Designing an antibody Fv against the LigA subunit domain of an extradiol dioxygenase

The target is the extradiol ring-cleavage dioxygenase LigAB LigA subunit domain-containing protein from Alphaproteobacteria: MTDYWLSKLLFDLQSPAKKAAWQADHDAVLRDYPLRPEIRTAVLDCDVAVLAAHVNAYLLRFYLSATGMKDDELMARLHALKPHDLKLGEDA

The starting Fv, with VH and VL each numbered sequentially: VH: DVQLQESGPGLVKPSQSLSLTCTVTGYSITSNLPWNWIRQFPGNKLEWMGYIDHNGDTYYNPSLKSRISITRDTSKNQFFLQLNSVTTEDTATYYCAIDTYIFFYWGQGTLVTVSA VL: DIVLTQSPTIMSVSPGEKVTLTCSASSSVTSANMYWYQQKPGSSPKVWIYSTSNLASGVPARFSGSGSGTSYSLTISSMEAEDAASYFCLQITQFPLTFGGGTKLELK

Folding the sequences together gives this model.
């Protein structure tokens, strides 16, 4: 179920100014975003499995990139979200 | 294995609406993946049009925002593109595509020609 | 919008030559979010390189990718006939998702 405030937060973090504010003080930024406690905890912990249930995949990816996460860790977390039962054709 | 198949009219008149269906087999469109429409113009330029996700939420390219709608019918495992008020500049091959979180997996594409 | 510029639009290369295709971004792209797609006539695009430098399944080892920030490249160490195709870069750092204009790689 999409969460409005989580989506708005992650959308706003695409801007350089908001990213900088986030890197400086998460709690200060979160004052403008009344997140449910479970979601707030998931944001602070970067719990991608929880976040993925509440926001679209692109905003989640943009957010993880904004946290300064290294490319290999980012890819590992995204690979973990790929459904295990998804089978692509041979010419994928 | 998952397969994506685009279908719809190959010819649309200017000022009318373009409507396409992506039929998905071998996987559920309610899965936690973004379901996209992408088009390729004559001359090969590609344009990402937008997506619908597993919650039914959409995001559209701002260049198309007032004209585009992406919807789904989960009971038929299909998602749809509607583009309103088309012109000859909307002539393109239209693809549906899954974002696997890692890369796009594309359908075969369907050519739509906008002509009087 | 992040504009991705690929030049030249057409490149003709002899068999065995090294090929370097470039993709320039109008603003910084996170390297994890830069992709390359190969497309042959009559077919849909296929992922070729994901996250700047990772080869997709089945891609020959002669291909490699590199880059960061606003400058990215796809390299073929030794051109083969089957490599003739159009190549497109893609960024997924921010909305809207954008592709480069493509480079058509031809065998000379």
């Amino acid at each position: 179920m999409t969460d409005y405030w989580l989506s708005k937060l992650l959308f706003d973090l695409q801007s350089p100014a908001k990213k900088a504010a986030w890197q400086a003080d998460h709690d200060a930024v979160l004052r403008d975003y009344p997140l449910r406690p479970e979601i707030r905890t998931a944001v602070l912990d970067c719990d991608v499995a929880v976040l993925a249930a509440h926001v679209n995949a692109y905003l989640l990816r943009f957010y993880l990139s904004a946290t300064g996460m290294k490319d290999d860790e980012l890819m590992a977390r995204l690979h973990a979200l790929k459904p295990h039962d998804l089978k692509l054709g041979e010419d994928a | 294995d998952v397969q994506l198949q685009e279908s719809g009219p190959g010819l649309v008149k200017p000022s009318q609406s373009l409507s396409l269906t992506c039929t998905v087999t071998g996987y559920s469109i309610t899965s936690n993946l973004p379901w996209n429409w992408i088009r390729q113009f004559p001359g090969n330029k590609l344009e990402w049009m937008g997506y619908i996700d597993h919650n039914g939420d959409t995001y559209y390219n701002p260049s198309l925002k007032s004209r585009i709608s992406i919807t789904r019918d989960t009971s038929k495992n299909q998602f749809f593109l509607q583009l309103n008020s088309v012109t000859t500049e909307d002539t393109a091959t239209y693809y549906c595509a899954i974002d696997t979180y890692i890369f796009f997996y594309w359908g075969q594409g369907t050519l739509v020609t906008v002509s009087a | 919008d992040i504009v991705l510029t690929q030049s030249p639009t057409i490149m003709s290369v002899s068999p065995g030559e090294k090929v370097t295709l470039t993709c320039s971004a109008s603003s910084s792209v996170t390297s994890a979010n830069m992709y390359w797609y190969q497309q042959k006539p009559g077919s849909s695009p296929k992922v070729w390189i994901y996250s700047t430098s990772n080869l997709a399944s089945g891609v020959p080892a002669r291909f490699s990718g590199s880059g960061s920030g606003t400058s990215y490249s796809l390299t073929i160490s030794s051109m083969e006939a089957e490599d003739a195709a159009s190549y497109f870069c893609l960024q997924i750092t921010q909305f809207p998702l954008t592709f480069g204009g493509g480079t058509k790689l031809e065998l000379k």

Every structure here is computed, and every verdict on binding comes from a predicted interface score rather than a measurement.

1. What does VH Y101G do? This CDR-H3 tyrosine packs against target Ala57 and Leu81, and its backbone hydrogen-bonds to Arg61. The variant is far inferior to the starting design, our baseline, by the score. It has no reliable pose, probably because glycine removes the ring's packing and loosens the loop.

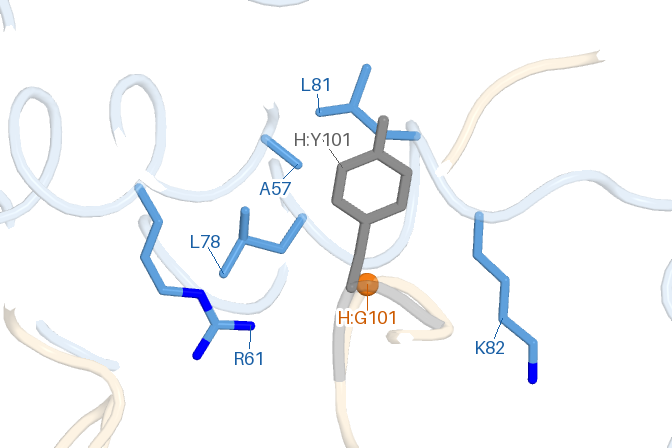
VH Y101G, laid onto the earlier pose near target Ala57, Arg61 and Leu81, with the old side chain gray, the new orange and target residues blue. Each close-up shows one of several predicted models, with close polar atoms joined by dashes; the discussion ignores those that don't recur across predictions.

2. Can asparagine replace tyrosine in VH Y105N? The tyrosine rests on target Leu88 and Ala92 and hydrogen-bonds to the Gly89 backbone. By the score, the result is inferior. The model cannot place it confidently; a small amide likely covers the greasy leucine poorly.

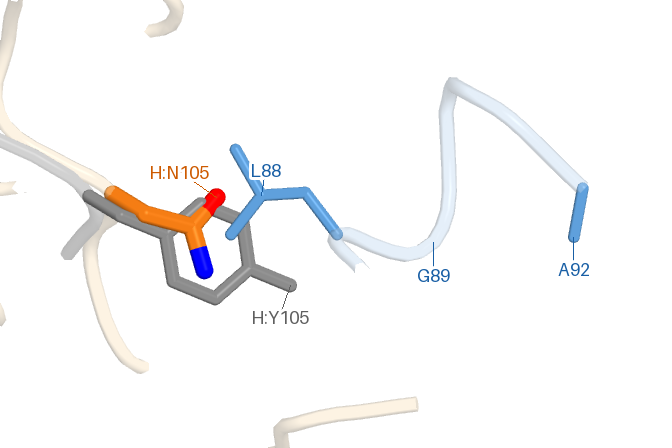
VH Y105N beside target Leu88, Gly89 and Ala92.

3. What about VH Y105F, which removes only that tyrosine's hydroxyl? It scores about level with the baseline, which stays. Phenylalanine still packs on target Leu88 but loses Gly89 and Ala92, suggesting that the ring matters more than the hydrogen bond.

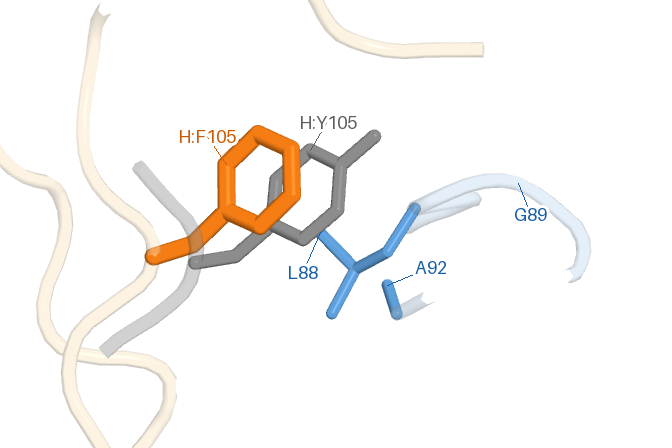
VH Y105F with target Leu88, Gly89 and Ala92.

4. How does VL A32Y fare? The CDR-L1 alanine sits against target Asp71 and Leu74, with a backbone hydrogen bond to Asp71. The substitution is inferior by the score. No dependable pose emerges, perhaps because so close an approach leaves no room for a ring.

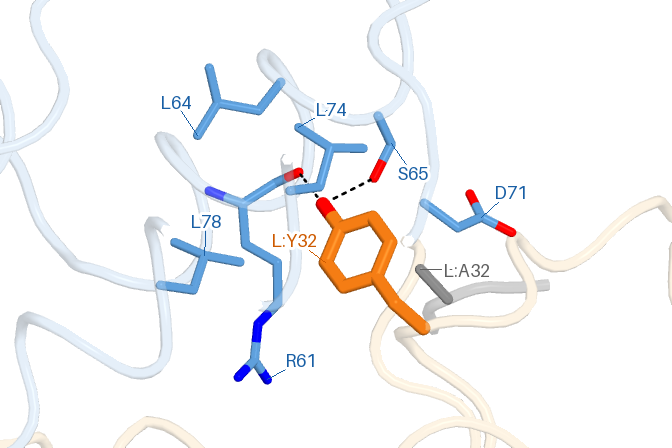
VL A32Y near target Asp71 and Leu74.

5. What happens with VH Y27V? In CDR-H1, this tyrosine lies against target Asp85 and Leu86 and hydrogen-bonds to the aspartate. The score rates valine inferior. Its pose is uncertain, but it presumably lacks the reach for this loop, and it has no hydroxyl to offer.

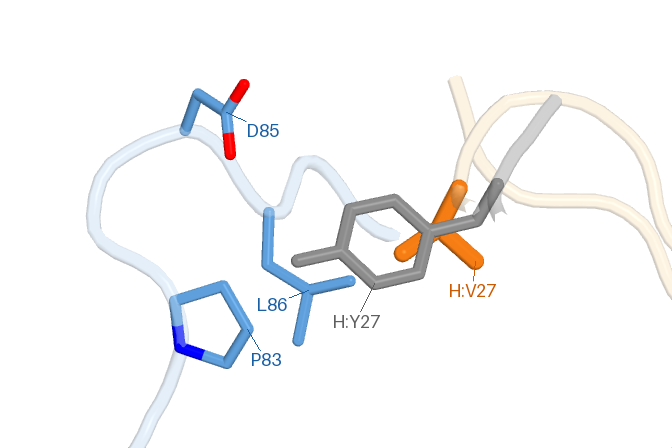
VH Y27V by target Pro83, Asp85 and Leu86.

6. What follows from VH N32F, where the CDR-H1 asparagine only grazes target Ala52? The score is essentially unchanged, and the baseline stands. The ring merely brushes target Ala57 and Leu81. Elsewhere, a new salt bridge from VH Asp99 to target Arg61 may offset the lost bond from VH Tyr27 to target Asp85.

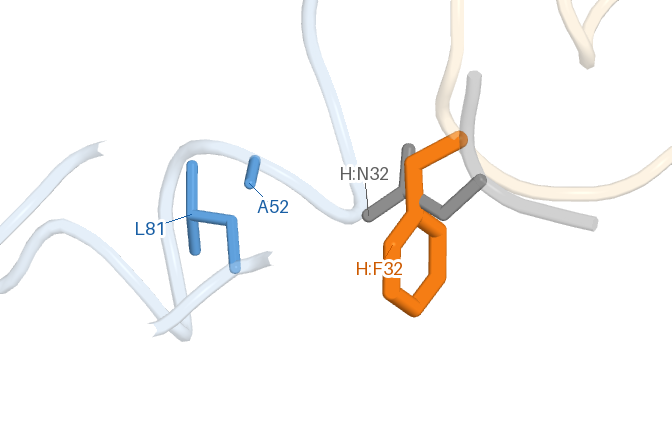
VH N32F near target Ala52 and Leu81.

7. What if VH P34V, T100D, Y101W and I102L come together? On the target, the proline touches Ala57 and Tyr58; the threonine, Leu86 and Leu88; the tyrosine, Ala57, Arg61 and Leu81; and the isoleucine, Met75, Leu78 and His79. The combination is far superior by the score and becomes the baseline. VH Val34 packs on target Asn56 and Tyr58, and VH Asp100 forms a salt bridge with target Lys82. VH Trp101 keeps the tyrosine's partners and adds target Ala52, Asn56 and Leu60, while VH Leu102 retains target Leu78 and His79. Fuller packing and a charge pair are plausible reasons, though this round cannot apportion the credit.

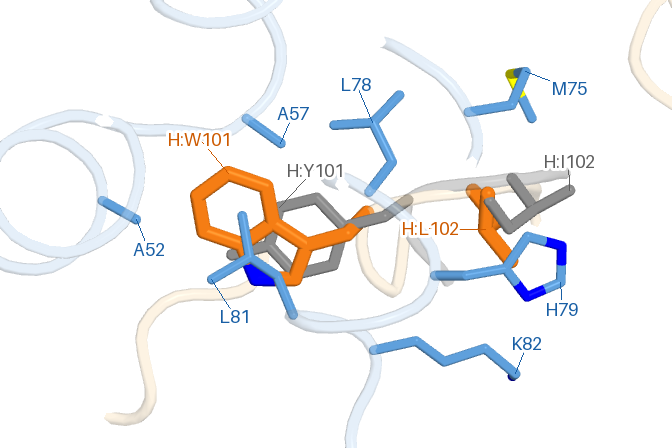
VH Y101W and I102L among target Ala52, Ala57, Met75, Leu78, His79, Leu81 and Lys82.

8. How does VH D99T compare? The CDR-H3 aspartate packs against target Tyr58 and hydrogen-bonds to it. By the score, threonine is far inferior. It keeps both interactions, so they do not explain the drop. Losing a negative charge near target Arg61 may matter, as may the packing lost around target Asn56.

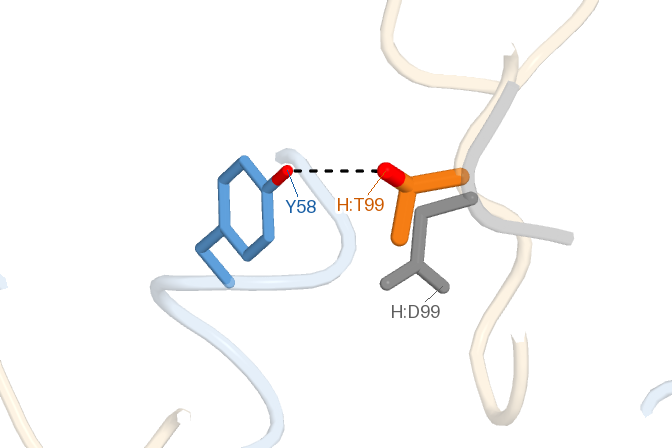
VH D99T next to target Tyr58.

9. What comes of VH F103Q, when this CDR-H3 phenylalanine hardly meets target Lys82? The variant scores as far inferior. Glutamine makes the same faint contact, while VL Phe95 stops packing on target Gln14. The ring may support the Fv's own structure, which target contacts would not reveal.

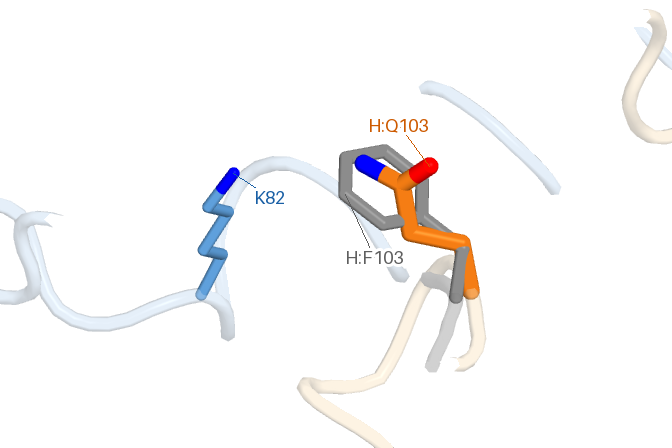
VH F103Q near target Lys82.

10. How do VH L33P, D53Y and F103Y work alongside VL S31I? The leucine packs on target Pro83, the aspartate hydrogen-bonds to Asn56, the phenylalanine skims Lys82 and the serine hydrogen-bonds to Asp71. This set is far inferior by the score and yields no trustworthy pose. Disrupted hydrogen bonds or a proline-strained CDR-H1 could be responsible, but no substitution can be singled out.

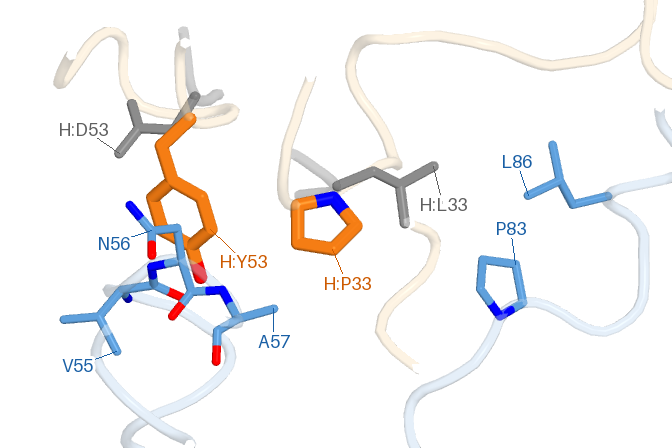
VH D53Y and L33P, laid onto the earlier pose near target Asn56, Pro83 and Leu86.

11. What does one more carbon do in VH V34I? The CDR-H1 valine packs on target Asn56 and Tyr58. Isoleucine proves inferior by the score. It adds target Ala57, but VH Tyr51 and Trp101 both stop packing on target Asn56, suggesting that the extra bulk displaces its neighbours.

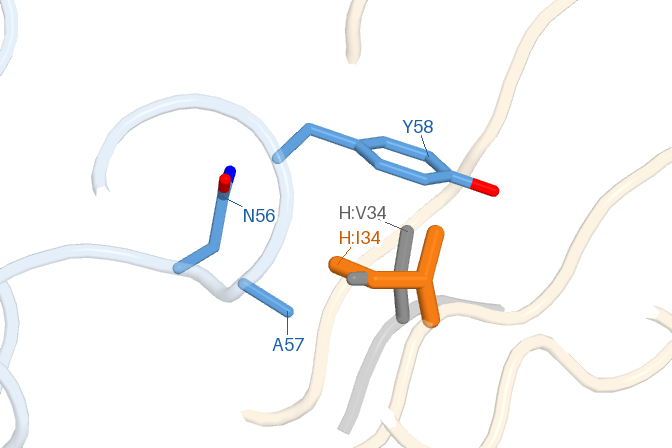
VH V34I against target Asn56, Ala57 and Tyr58.

12. What about VH N36S and L102P with VL Y50F and F95W? On the target, the asparagine grazes Tyr58, the leucine meets Leu78 and His79, the tyrosine rests on Met75, and the phenylalanine contacts Phe11, Gln14, Tyr58 and Phe62. The score finds this group far inferior. Without a credible pose, a kinked CDR-H3 or an overfilled aromatic cluster is only a guess.

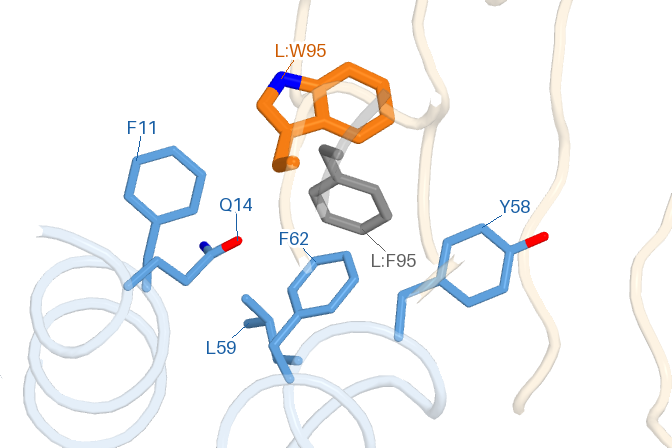
VL F95W amid target Phe11, Gln14, Tyr58, Leu59 and Phe62.

13. How does VH N32W turn out? In this baseline the asparagine hydrogen-bonds to the backbone of target Ala52. Tryptophan is far inferior by the score. It packs on target Ala52 and Leu81 but gives up that bond. Phenylalanine was neutral when the asparagine made no such bond, so the lost bond or crowding beside VH Trp101 may explain the difference.

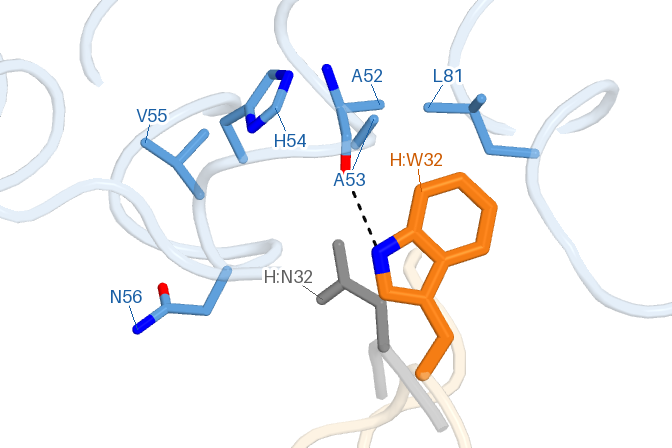
VH N32W near target Ala52, Asn56 and Leu81.

14. What happens when VH Y51W, D99V and L102V join VL Q94W? The tyrosine hydrogen-bonds to target Asn56, the aspartate to Tyr58; the leucine packs on Leu78 and His79, and the glutamine brushes Phe62. By the score, the variant is far inferior. VH Trp51 reaches target Phe62 and VL Trp94 reaches target Gln14, but both hydrogen bonds vanish and VH Val102 loses target Leu78. Together, the losses apparently outweigh the new packing.

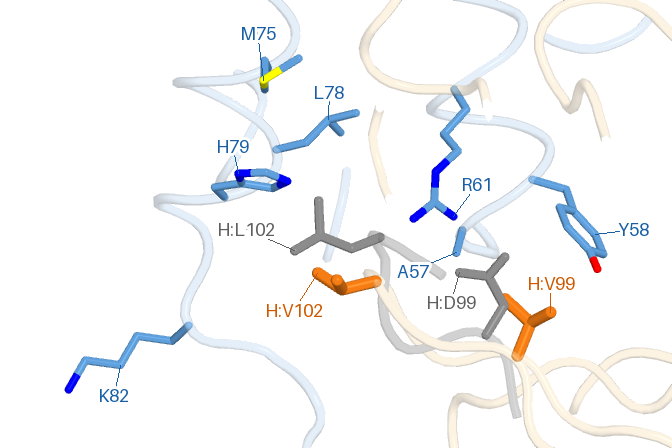
VH L102V and D99V with target Tyr58, Arg61, Leu78 and His79.

15. What does VH F103Y do alone, given the phenylalanine's marginal contact with target Lys82? It is superior by the score and becomes the baseline. The tyrosine has no consistent target contact, but VH Trp101 gains packing on target Leu78. The benefit is probably indirect, consistent with round 9's hint that a ring here shapes the loop.

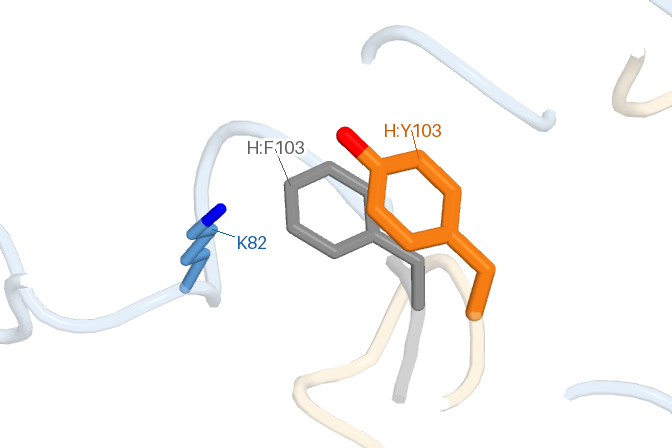
VH F103Y near target Lys82.

16. What if VH V34P restores the original proline in place of the valine on target Asn56 and Tyr58? The reversion is far inferior by the score. Proline packs on target Ala57 and Tyr58, while target Asn56 loses its hydrogen bond from VH Asp53 and its packing with VH Trp101. This isolates valine's value in the present baseline: like round 11, it suggests that valine lets its neighbours settle around that asparagine.

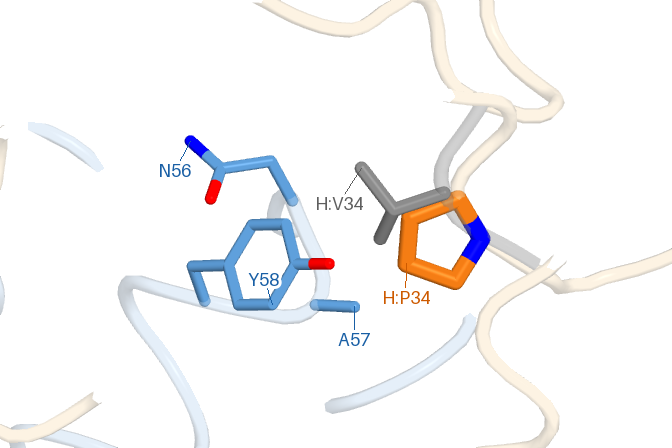
VH V34P beside target Asn56, Ala57 and Tyr58.

17. How does VL N33L fare, replacing a CDR-L1 asparagine that hydrogen-bonds to target Arg61 and Ser65? The score rates it superior, making it the baseline. Leucine packs on target Arg61, which gives up hydrogen bonds to VL Tyr35 and the VH Leu102 backbone and forms a salt bridge with VH Asp99. That aspartate in turn loses its bond to target Tyr58. Leucine plausibly cushions the arginine's hydrocarbon stem while freeing its charged tip to pair.

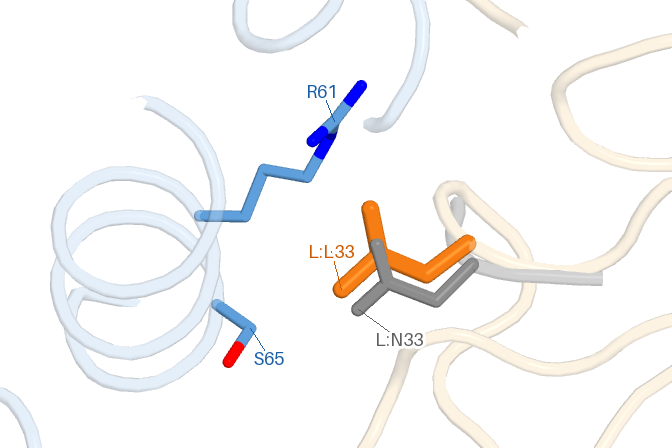
VL N33L with target Arg61 and Ser65.

18. What do VH D99W, D100I and Y105I do with VL T93D? The aspartates form salt bridges with target Arg61 and Lys82 respectively, the tyrosine packs on Leu88, and the threonine skims Gln14, Lys19 and Phe62. The result is far inferior by the score. VH Trp99 packs on target Ala57 and Tyr58, and VH Ile100 on target Leu86, while VH Ile105 and VL Asp93 touch little or nothing. Losing both salt bridges is a likely cause, though not an isolated one.

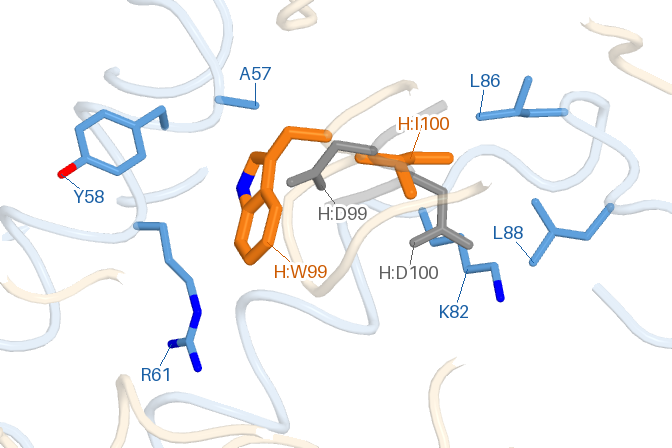
VH D99W and D100I near target Tyr58, Arg61, Lys82 and Leu86.

The best design comes from round 17 and carries VH P34V, T100D, Y101W, I102L and F103Y with VL N33L. It has a confidently modelled interface and is far superior to the start by the score.

Its sequence: VH: DVQLQESGPGLVKPSQSLSLTCTVTGYSITSNLVWNWIRQFPGNKLEWMGYIDHNGDTYYNPSLKSRISITRDTSKNQFFLQLNSVTTEDTATYYCAIDDWLYFYWGQGTLVTVSA VL: DIVLTQSPTIMSVSPGEKVTLTCSASSSVTSALMYWYQQKPGSSPKVWIYSTSNLASGVPARFSGSGSGTSYSLTISSMEAEDAASYFCLQITQFPLTFGGGTKLELK

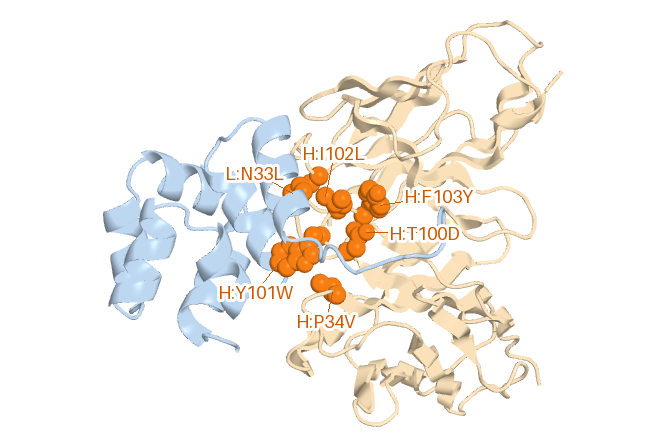
The final complex, with the target pale blue, the Fv pale orange and side chains that differ from the start as orange spheres.

What does this target want from a binder? The predictions favor a large aromatic at VH 101, filling the surface around target Ala57, Leu60, Leu78 and Leu81. They favor valine at VH 34, with VH Tyr51 and Asp53 hydrogen-bonding to target Asn56. Target Arg61 is best served by aspartate at VH 99 and leucine at VL 33. Aspartate at VH 100 faces target Lys82 and leucine at VH 102 covers target Leu78 and His79, though neither is tested alone.

Around this core, the predictions favor tyrosine at VH 27 for target Asp85, a ring at VH 105 for target Leu88, and tyrosine at VH 103, apparently as internal support. VL Phe95 sits among target Phe11, Tyr58 and Phe62 in the final model. They disfavor stripping the ring from VH 27, 101, 103 or 105, neutralizing VH Asp99, proline or isoleucine at VH 34, tryptophan at VH 32 and tyrosine at VL 32. Added bulk seems to help only where it leaves the neighbouring contacts intact.